A phenylalanine, set beside a second one on a helix, is the landmark of this site on a DUF2867 domain-containing protein from Alphaproteobacteria. The binder facing it is a miniprotein of 65 residues and three helices. Nothing here has been assayed: every structure and every effect on binding is a model's prediction.

Target sequence: MRKMTKATIQKIPTESLLFKPAQQAYITDCFSIQSSHLDLPIEEIYARLMSKTPKWFDILMKLRDRIVIILGLKSTQDMAAGNSLFAQTGKQFTLKNTTKPSKIMDFFEIIALSENEIILSIKDSHLDMQTSLLRHKINRTNNTCQISFNDVITTHNVLGKIYLFFIMPIHKIIVKKTLNDAKQRGHI

Starting binder: LKELLMALFMEFGDEDLDELEREYEDKIEETENSKKYSEESKESLKTVLEYIREVKAKKAAEEAQ

Modelled complex:
């Protein structure tokens, strides 16, 4: 019997803090999968998802760096401006943990954290990407929930739009594969 | 660029490659039905699709041998 053991494409859930910013975004997507991890902190589930990654992730990062170089993208930056679409529409950043910012990498910043949702921001000169991992549809009788990986992307220029148009099919496969592999390993 | 894309696609399974091929075929059709896409974008999509098919052929040949 085939059950919800594979990620599916869905609309961003209304429960997500990204639902409202998604209304004004250039691109949105949502990938959802069933899980039985009802009580793990969502940031732990995220850490498991992003833990030691398969070698295709390393290849993807090299590919991104190469595309950036080829397109000649030298804007040293507007990255620090803090005027992302999410910041304009994110009046809900009143969560307790928003006073504990963390920069995991040059490209990542945790901008919201609750029991059931973690939101990260990735900014560069071409686009602002906000991504979340959301646990929702919690059913303690069946010990099931849904884990949704949400993306909301706004672009700064035409090169950002070109990059996204080109890369989004690969991104779709990668996110689905990441969720499916994590489910198979019992991480989510 | 080609080498990195080919290396990435080699890491995907057959079902993932089939889905990816369909996705790029659909995007190419979308660009042919709309004026908002540049000729460079159309050509880039065709190039990626060619690489996907090349990887699929490579994997098929390896399994036959």
């Amino acid at each position: 019997m085939r059950k919800m053991t594979k990620a599916t494409i869905q609309k961003i859930p209304t429960e997500s803090l990204l639902f409202k910013p998604a209304q004004q975004a250039y691109i949105t997507d949502c990938f959802s999968i069933q899980s039985s991890h009802l009580d793990l902190p969502i940031e732990e589930i995220y850490a498991r998802l992003m833990s030691k990654t398969p070698k295709w992730f390393d290849i993807l990062m090299k590919l991104r760096d190469r595309i950036v170089i080829i397109l000649g993208l030298k804007s040293t930056q507007d990255m620090a401006a803090g005027n992302s679409l999410f910041a304009q529409t994110g009046k809900q950043f009143t969560l307790k943990n928003t006073t504990k910012p963390s920069k995991i990498m040059d490209f990542f910043e945790i901008i919201a954290l609750s029991e059931n949702e973690i939101i990260l921001s990735i900014k560069d000169s071409h686009l602002d990407m906000q991504t979340s991992l959301l646990r929702h549809k919690i059913n303690r009788t069946n010990n099931t929930c849904q884990i949704s990986f949400n993306d909301v992307i706004t672009t700064h220029n035409v090169l950002g739009k070109i990059y996204l148009f080109f890369i989004m099919p690969i991104h779709k496969i990668i996110v689905k594969k990441t969720l499916n592999d994590a489910k198979q390993r019992g991480h989510i | 660029l080609k080498e990195l894309l080919m290396a990435l696609f080699m890491e995907f399974g057959d079902e993932d490659l089939d889905e990816l091929e369909r996705e790029y075929e659909d995007k190419i059709e979308e660009t042919e039905n709309s004026k908002k896409y540049s000729e460079e974008s159309k050509e880039s999509l065709k190039t990626v699709l060619e690489y996907i098919r090349e990887v699929k052929a490579k994997k098929a040949a390896e399994e036959a041998q």

The binder's first helix lies against target W56, I59 and L63. Its second runs past P169, I170 and I173 toward the phenylalanines, F165 and F166, which its third helix also reaches. Each variant is compared with the parent sequence, meaning the best design up to that point.

What does S44G do to the binder's third helix, where the serine rests against target F166? Predicted binding is stronger, and the mutation is carried forward. The glycine only grazes F166, but binder L45 now reaches that ring. Removing a polar side chain may let the phenylalanine settle closer to the helix.

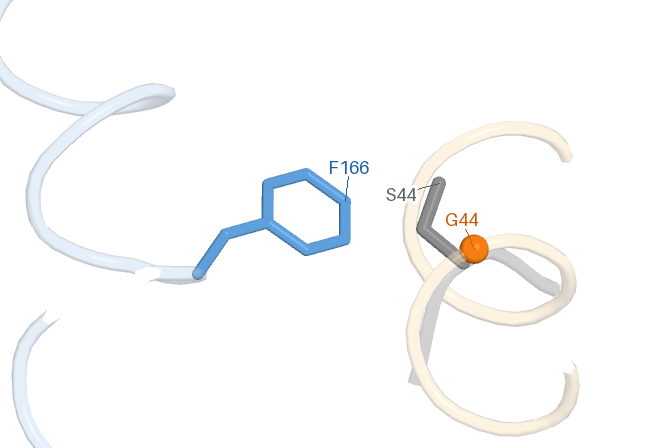
S44G beside target F166, with the old side chain in gray, the new residue in orange and the target in blue. The close-ups each come from a single predicted structure, whose polar contacts are dashed; a bond that most other predictions lack is treated as absent in the text.

How does the binder take L1M/L8I/Y24F? Its L1 touches target I70, its L8 lies against W56, I59 and I170, and its Y24 covers P169 and I170 while hydrogen bonding to the backbone of F166. Predicted binding is far weaker, so the parent sequence stays. The variant has no reliable placement on the target, which leaves no new contacts to read and no way to divide the blame.

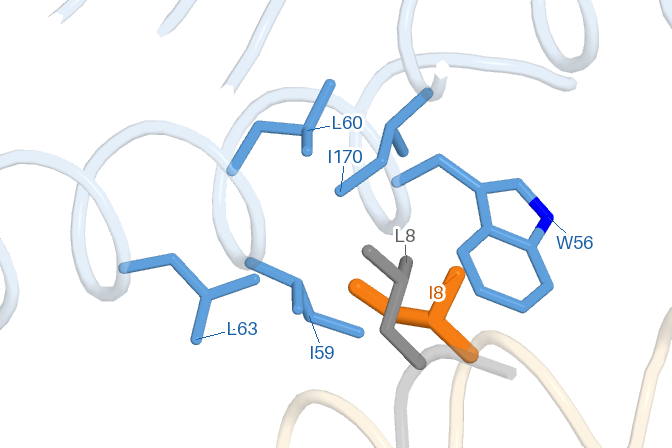
Binder mutation L8I among target W56, I59, L60, L63 and I170.

What about Y24F alone, which removes only the hydroxyl that bonds to the target's F166 backbone? The variant is set aside with much weaker predicted binding. Again no dependable complex emerges. In this parent sequence, the hydrogen bond probably helps fix the second helix in place, since a ring without the hydroxyl does not suffice.

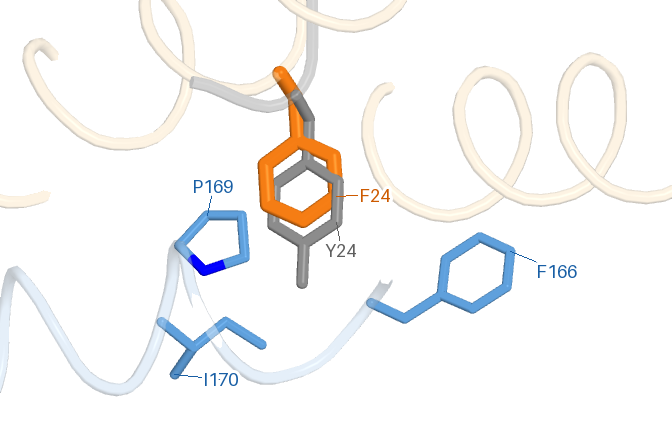
Binder mutation Y24F with target F166, P169 and I170.

Where does L1I/L20F/E23P lead? Binder L1 meets target I70, L20 sits among P169, I170 and I173, and E23 forms a salt bridge with K172. Predicted binding becomes far weaker, and the mutations are dropped. With the binder's position uncertain, only general chemistry offers clues. Proline disrupts helices and cannot keep the salt bridge, while phenylalanine may crowd the space that leucine fills.

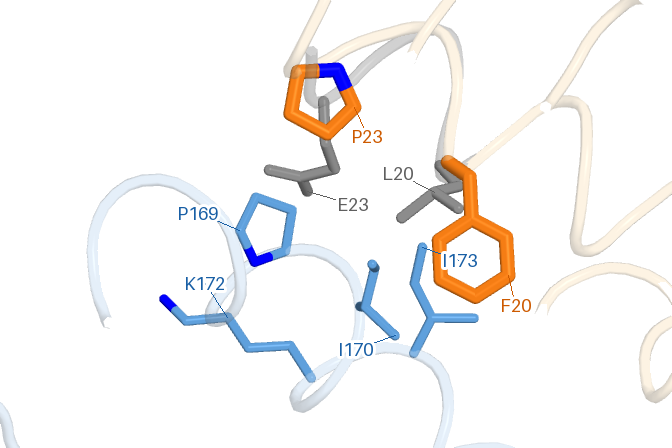
Binder mutations L20F and E23P facing target P169, I170, K172 and I173.

What comes of L1M/Y24F, which changes the leucine on target I70 and the tyrosine bonded to F166? This pair also gives much weaker predicted binding and is discarded. The model cannot place it with confidence. Y24F does the same by itself, so the result says little about the methionine.

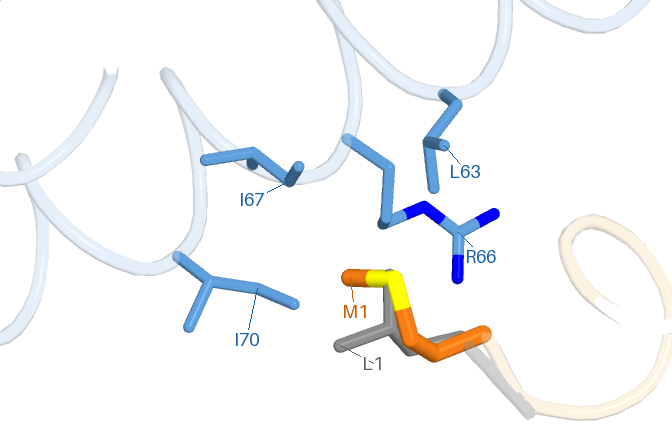
Binder mutation L1M near target L63, R66, I67 and I70.

And L8I/Y24F/L45V? In the parent sequence, L8 touches target W56, I59 and I170, Y24 bonds to F166 and covers P169 and I170, and L45 touches both phenylalanines. Predicted binding is stronger, and all three mutations are kept. I8 now meets I59 and L63, F24 lies against F166 and P169, and V45 retains both rings. Binder K27 gains a hydrogen bond to the F165 backbone, and E19 gains a salt bridge with K172. Binder A7 leaves I59, E19 leaves I173, and E15 loses its salt bridge with target K6.

The cost of Y24F therefore depends on its surroundings. The smaller valine may allow a shift in which K27 supplies a backbone bond in place of the tyrosine's. L45V is the mutation that the earlier Y24F variants lack, but it is never tested alone.

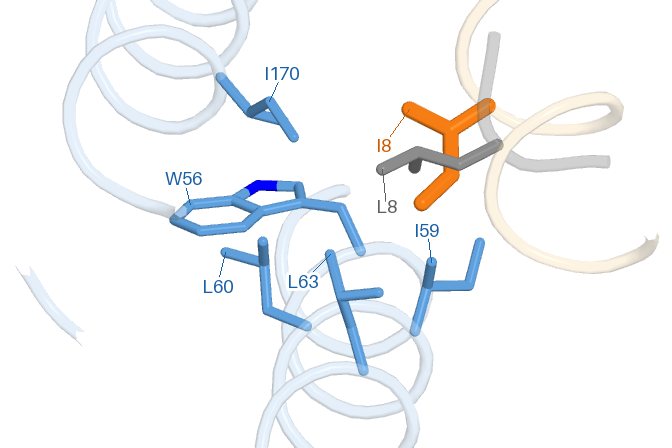
Binder mutation L8I with target W56, I59, L60, L63 and I170 around it.

What happens with E23D/S41I, given that binder E23 touches target P169 and pairs with K172, while S41 just brushes F166? The variant has stronger predicted binding and becomes the parent sequence. The shorter D23 keeps both the proline contact and the salt bridge. I41 reaches I162, F165 and F166, placing a branched hydrocarbon against an oily patch that serine hardly used. That is the likelier source of the gain, though the two mutations are not separated.

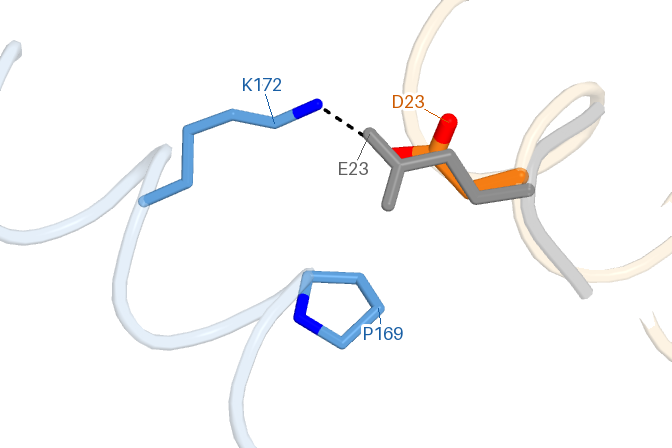
Binder mutation E23D beside target P169 and K172.

How does L4W/F12M/E30L fare? Binder L4 lies along target I59, K62 and L63, F12 touches W56, I173 and I174, and E30 has only slight contact with F165. Predicted binding is weaker, so none is retained. W4 adds R66 and binder L1 picks up L63, while L30 remains marginal and binder E40 loses a contact with target K74. M12 holds only I173. The phenylalanine spans two target helices, and losing that link may outweigh what the tryptophan adds.

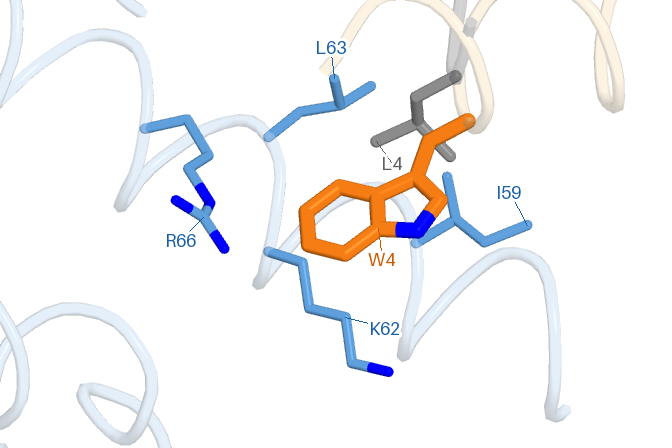
Binder mutation L4W against target I59, K62, L63 and R66.

What is the effect of L1M/Y51W, when binder L1 now only skims target L63, R66 and I70, and Y51 has no lasting target contact? Predicted binding is essentially unchanged, and the parent sequence stands. M1 settles against L63 and I67, while W51 stays out of the interface. Binder F12 loses W56, E40 loses K74, and E11 loses its salt bridge with K55. These changes may offset one another, or each may matter little.

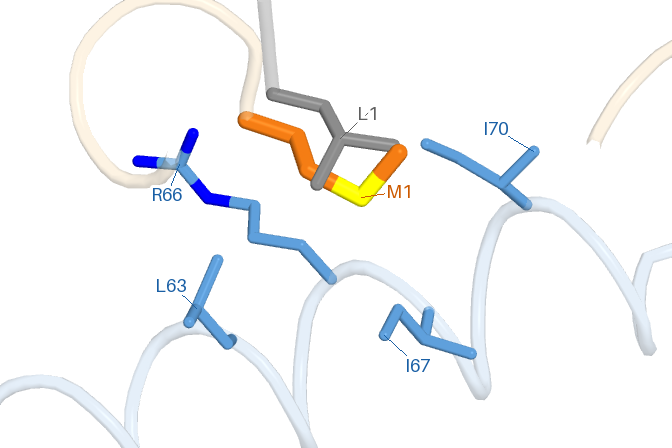
Binder mutation L1M alongside target L63, R66, I67 and I70.

What does E32K do, reversing a charge on the binder's second helix that makes no steady contact with the target? Predicted binding stays about level, and the mutation is not adopted. The lysine finds no partner either, which probably explains the indifference. The contact between binder E40 and target K74 disappears here too, suggesting that it contributes little.

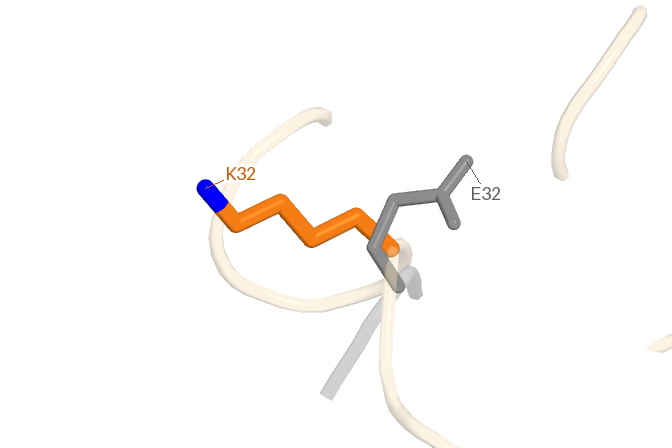
Binder mutation E32K, with no target residue close enough to draw.

And L5Q, at the binder leucine that rests on target L63? Predicted binding is far weaker, and the leucine is retained. Q5 leaves L63 and only brushes R66, while binder E11 adds contact with K55 and E40 loses K74. Since this is a single mutation, the loss traces to position 5. A polar amide is probably a poor cover for the target's leucine, and it may also loosen the binder's own packing.

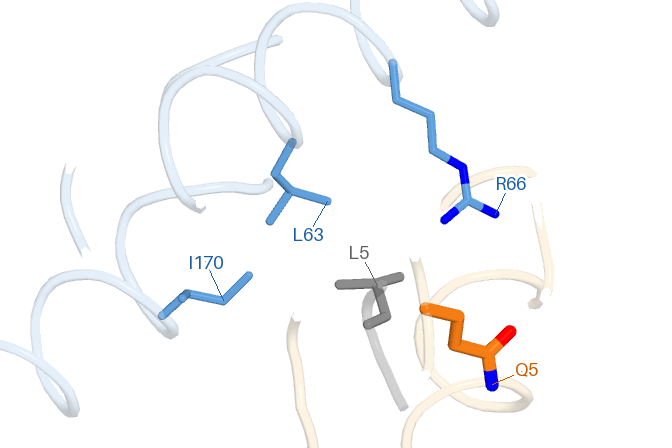
Binder mutation L5Q near target L63, R66 and I170.

What follows from L5F/F12I/F24E? Binder L5 touches target L63, F12 links W56 with I173 and I174, and F24 covers F166 and P169. The result is much weaker predicted binding, and the parent sequence is kept. No trustworthy arrangement of the complex is found. A charge against the nonpolar F166 and P169 is a plausible cause, but so are a bulkier residue at 5 and the missing ring at 12.

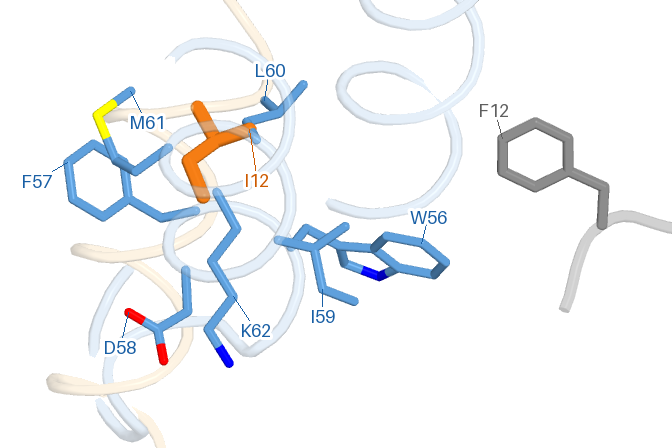
Binder mutation F12I, laid onto the parent sequence's pose, with target residues W56 through K62.

How about E32K/A57V, at two binder positions without steady target contact? Predicted binding is much the same, so neither is carried forward. Both new side chains stay clear of the target. Binder E11 again loses its salt bridge with K55 at no evident cost, so that pairing seems dispensable.

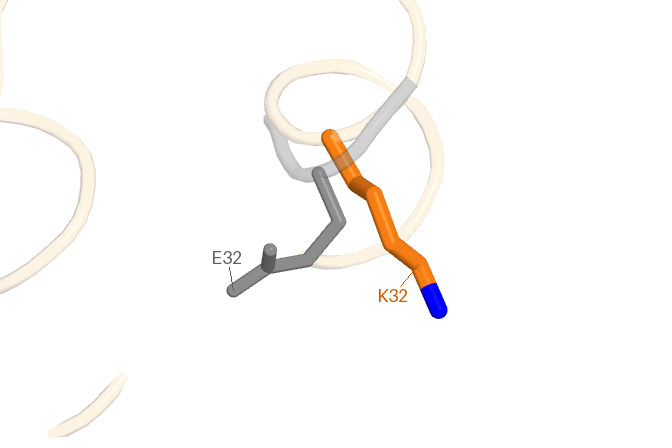
Binder mutation E32K, which has no target residue within drawing range.

What does F12L/Y37V/V45I bring? Binder F12 touches target W56, I173 and I174, Y37 leans on F165, and V45 meets F165 and F166. Predicted binding turns out weaker, and the variant is dropped. I45 keeps both phenylalanines, but L12 reaches only I173 and V37 loses steady contact. Binder T31 also leaves F165, although E19 regains I173. Replacing two aromatic rings with smaller side chains likely uncovers nonpolar surface at both ends of the site, but their shares cannot be told apart.

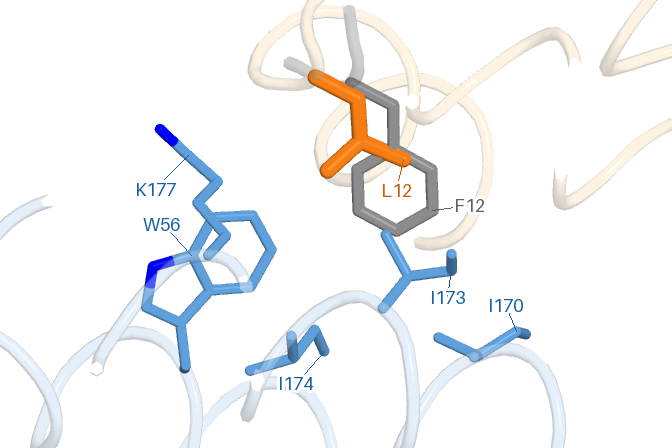
Binder mutation F12L among target W56, I170, I173, I174 and K177.

And E63A, near the end of the binder's third helix, where the glutamate has no regular target partner? Predicted binding is about the same, and the parent sequence remains. The alanine also stays off the target, as expected for a position outside the interface.

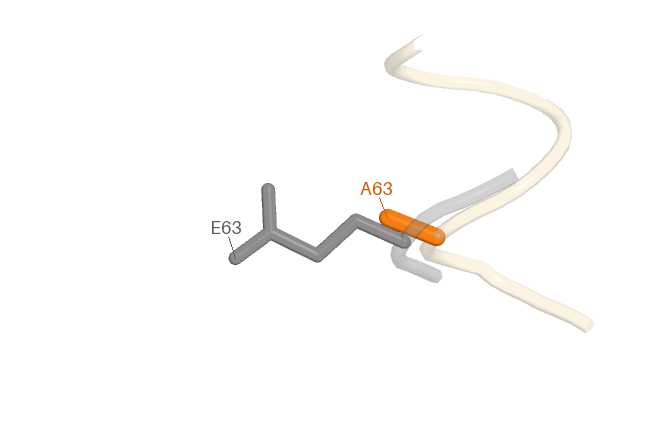
Binder mutation E63A, with no target residue near enough to show.

Which design comes out best overall? It carries L8I/E23D/Y24F/S41I/S44G/L45V. Its predicted binding is far stronger than that of the starting binder, and its interface is modelled with confidence.

Final binder: LKELLMAIFMEFGDEDLDELERDFEDKIEETENSKKYSEEIKEGVKTVLEYIREVKAKKAAEEAQ

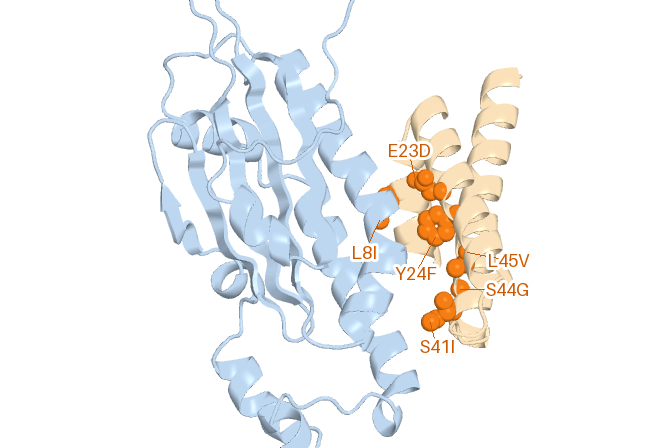
The final complex, with the target in pale blue, the binder in pale orange and the side chains that differ from the start as orange spheres.

What, then, does this target want from a binder? The predictions favor broad nonpolar cover of target F165 and F166, supplied by binder F24, Y37, I41 and V45, with glycine preferred over serine at 44. They favor leucine at 5 against L63, the clearest case of a single required hydrophobic contact, with L4 and I8 beside it on I59. Binder F9 and L20 cover target I170, and an aromatic ring at 12 appears useful for joining W56 to I173 and I174. At the rim, acidic residues at 19 and 23 pair with target K172, and the one at 19 also reaches K176.

Every confidently modelled design has a hydrogen bond to the backbone of the phenylalanine pair in the cases where it can be followed, first from binder Y24 and later from K27. The predictions thus argue against removing the tyrosine's hydroxyl without supporting changes nearby, and against glutamine at 5. Less certainly, because these mutations come in groups, they disfavor proline at 23, a charge at 24, extra bulk at 20 and smaller side chains at 12 and 37. The substitutions tried away from the interface, at 32, 51, 57 and 63, offer no predicted gain.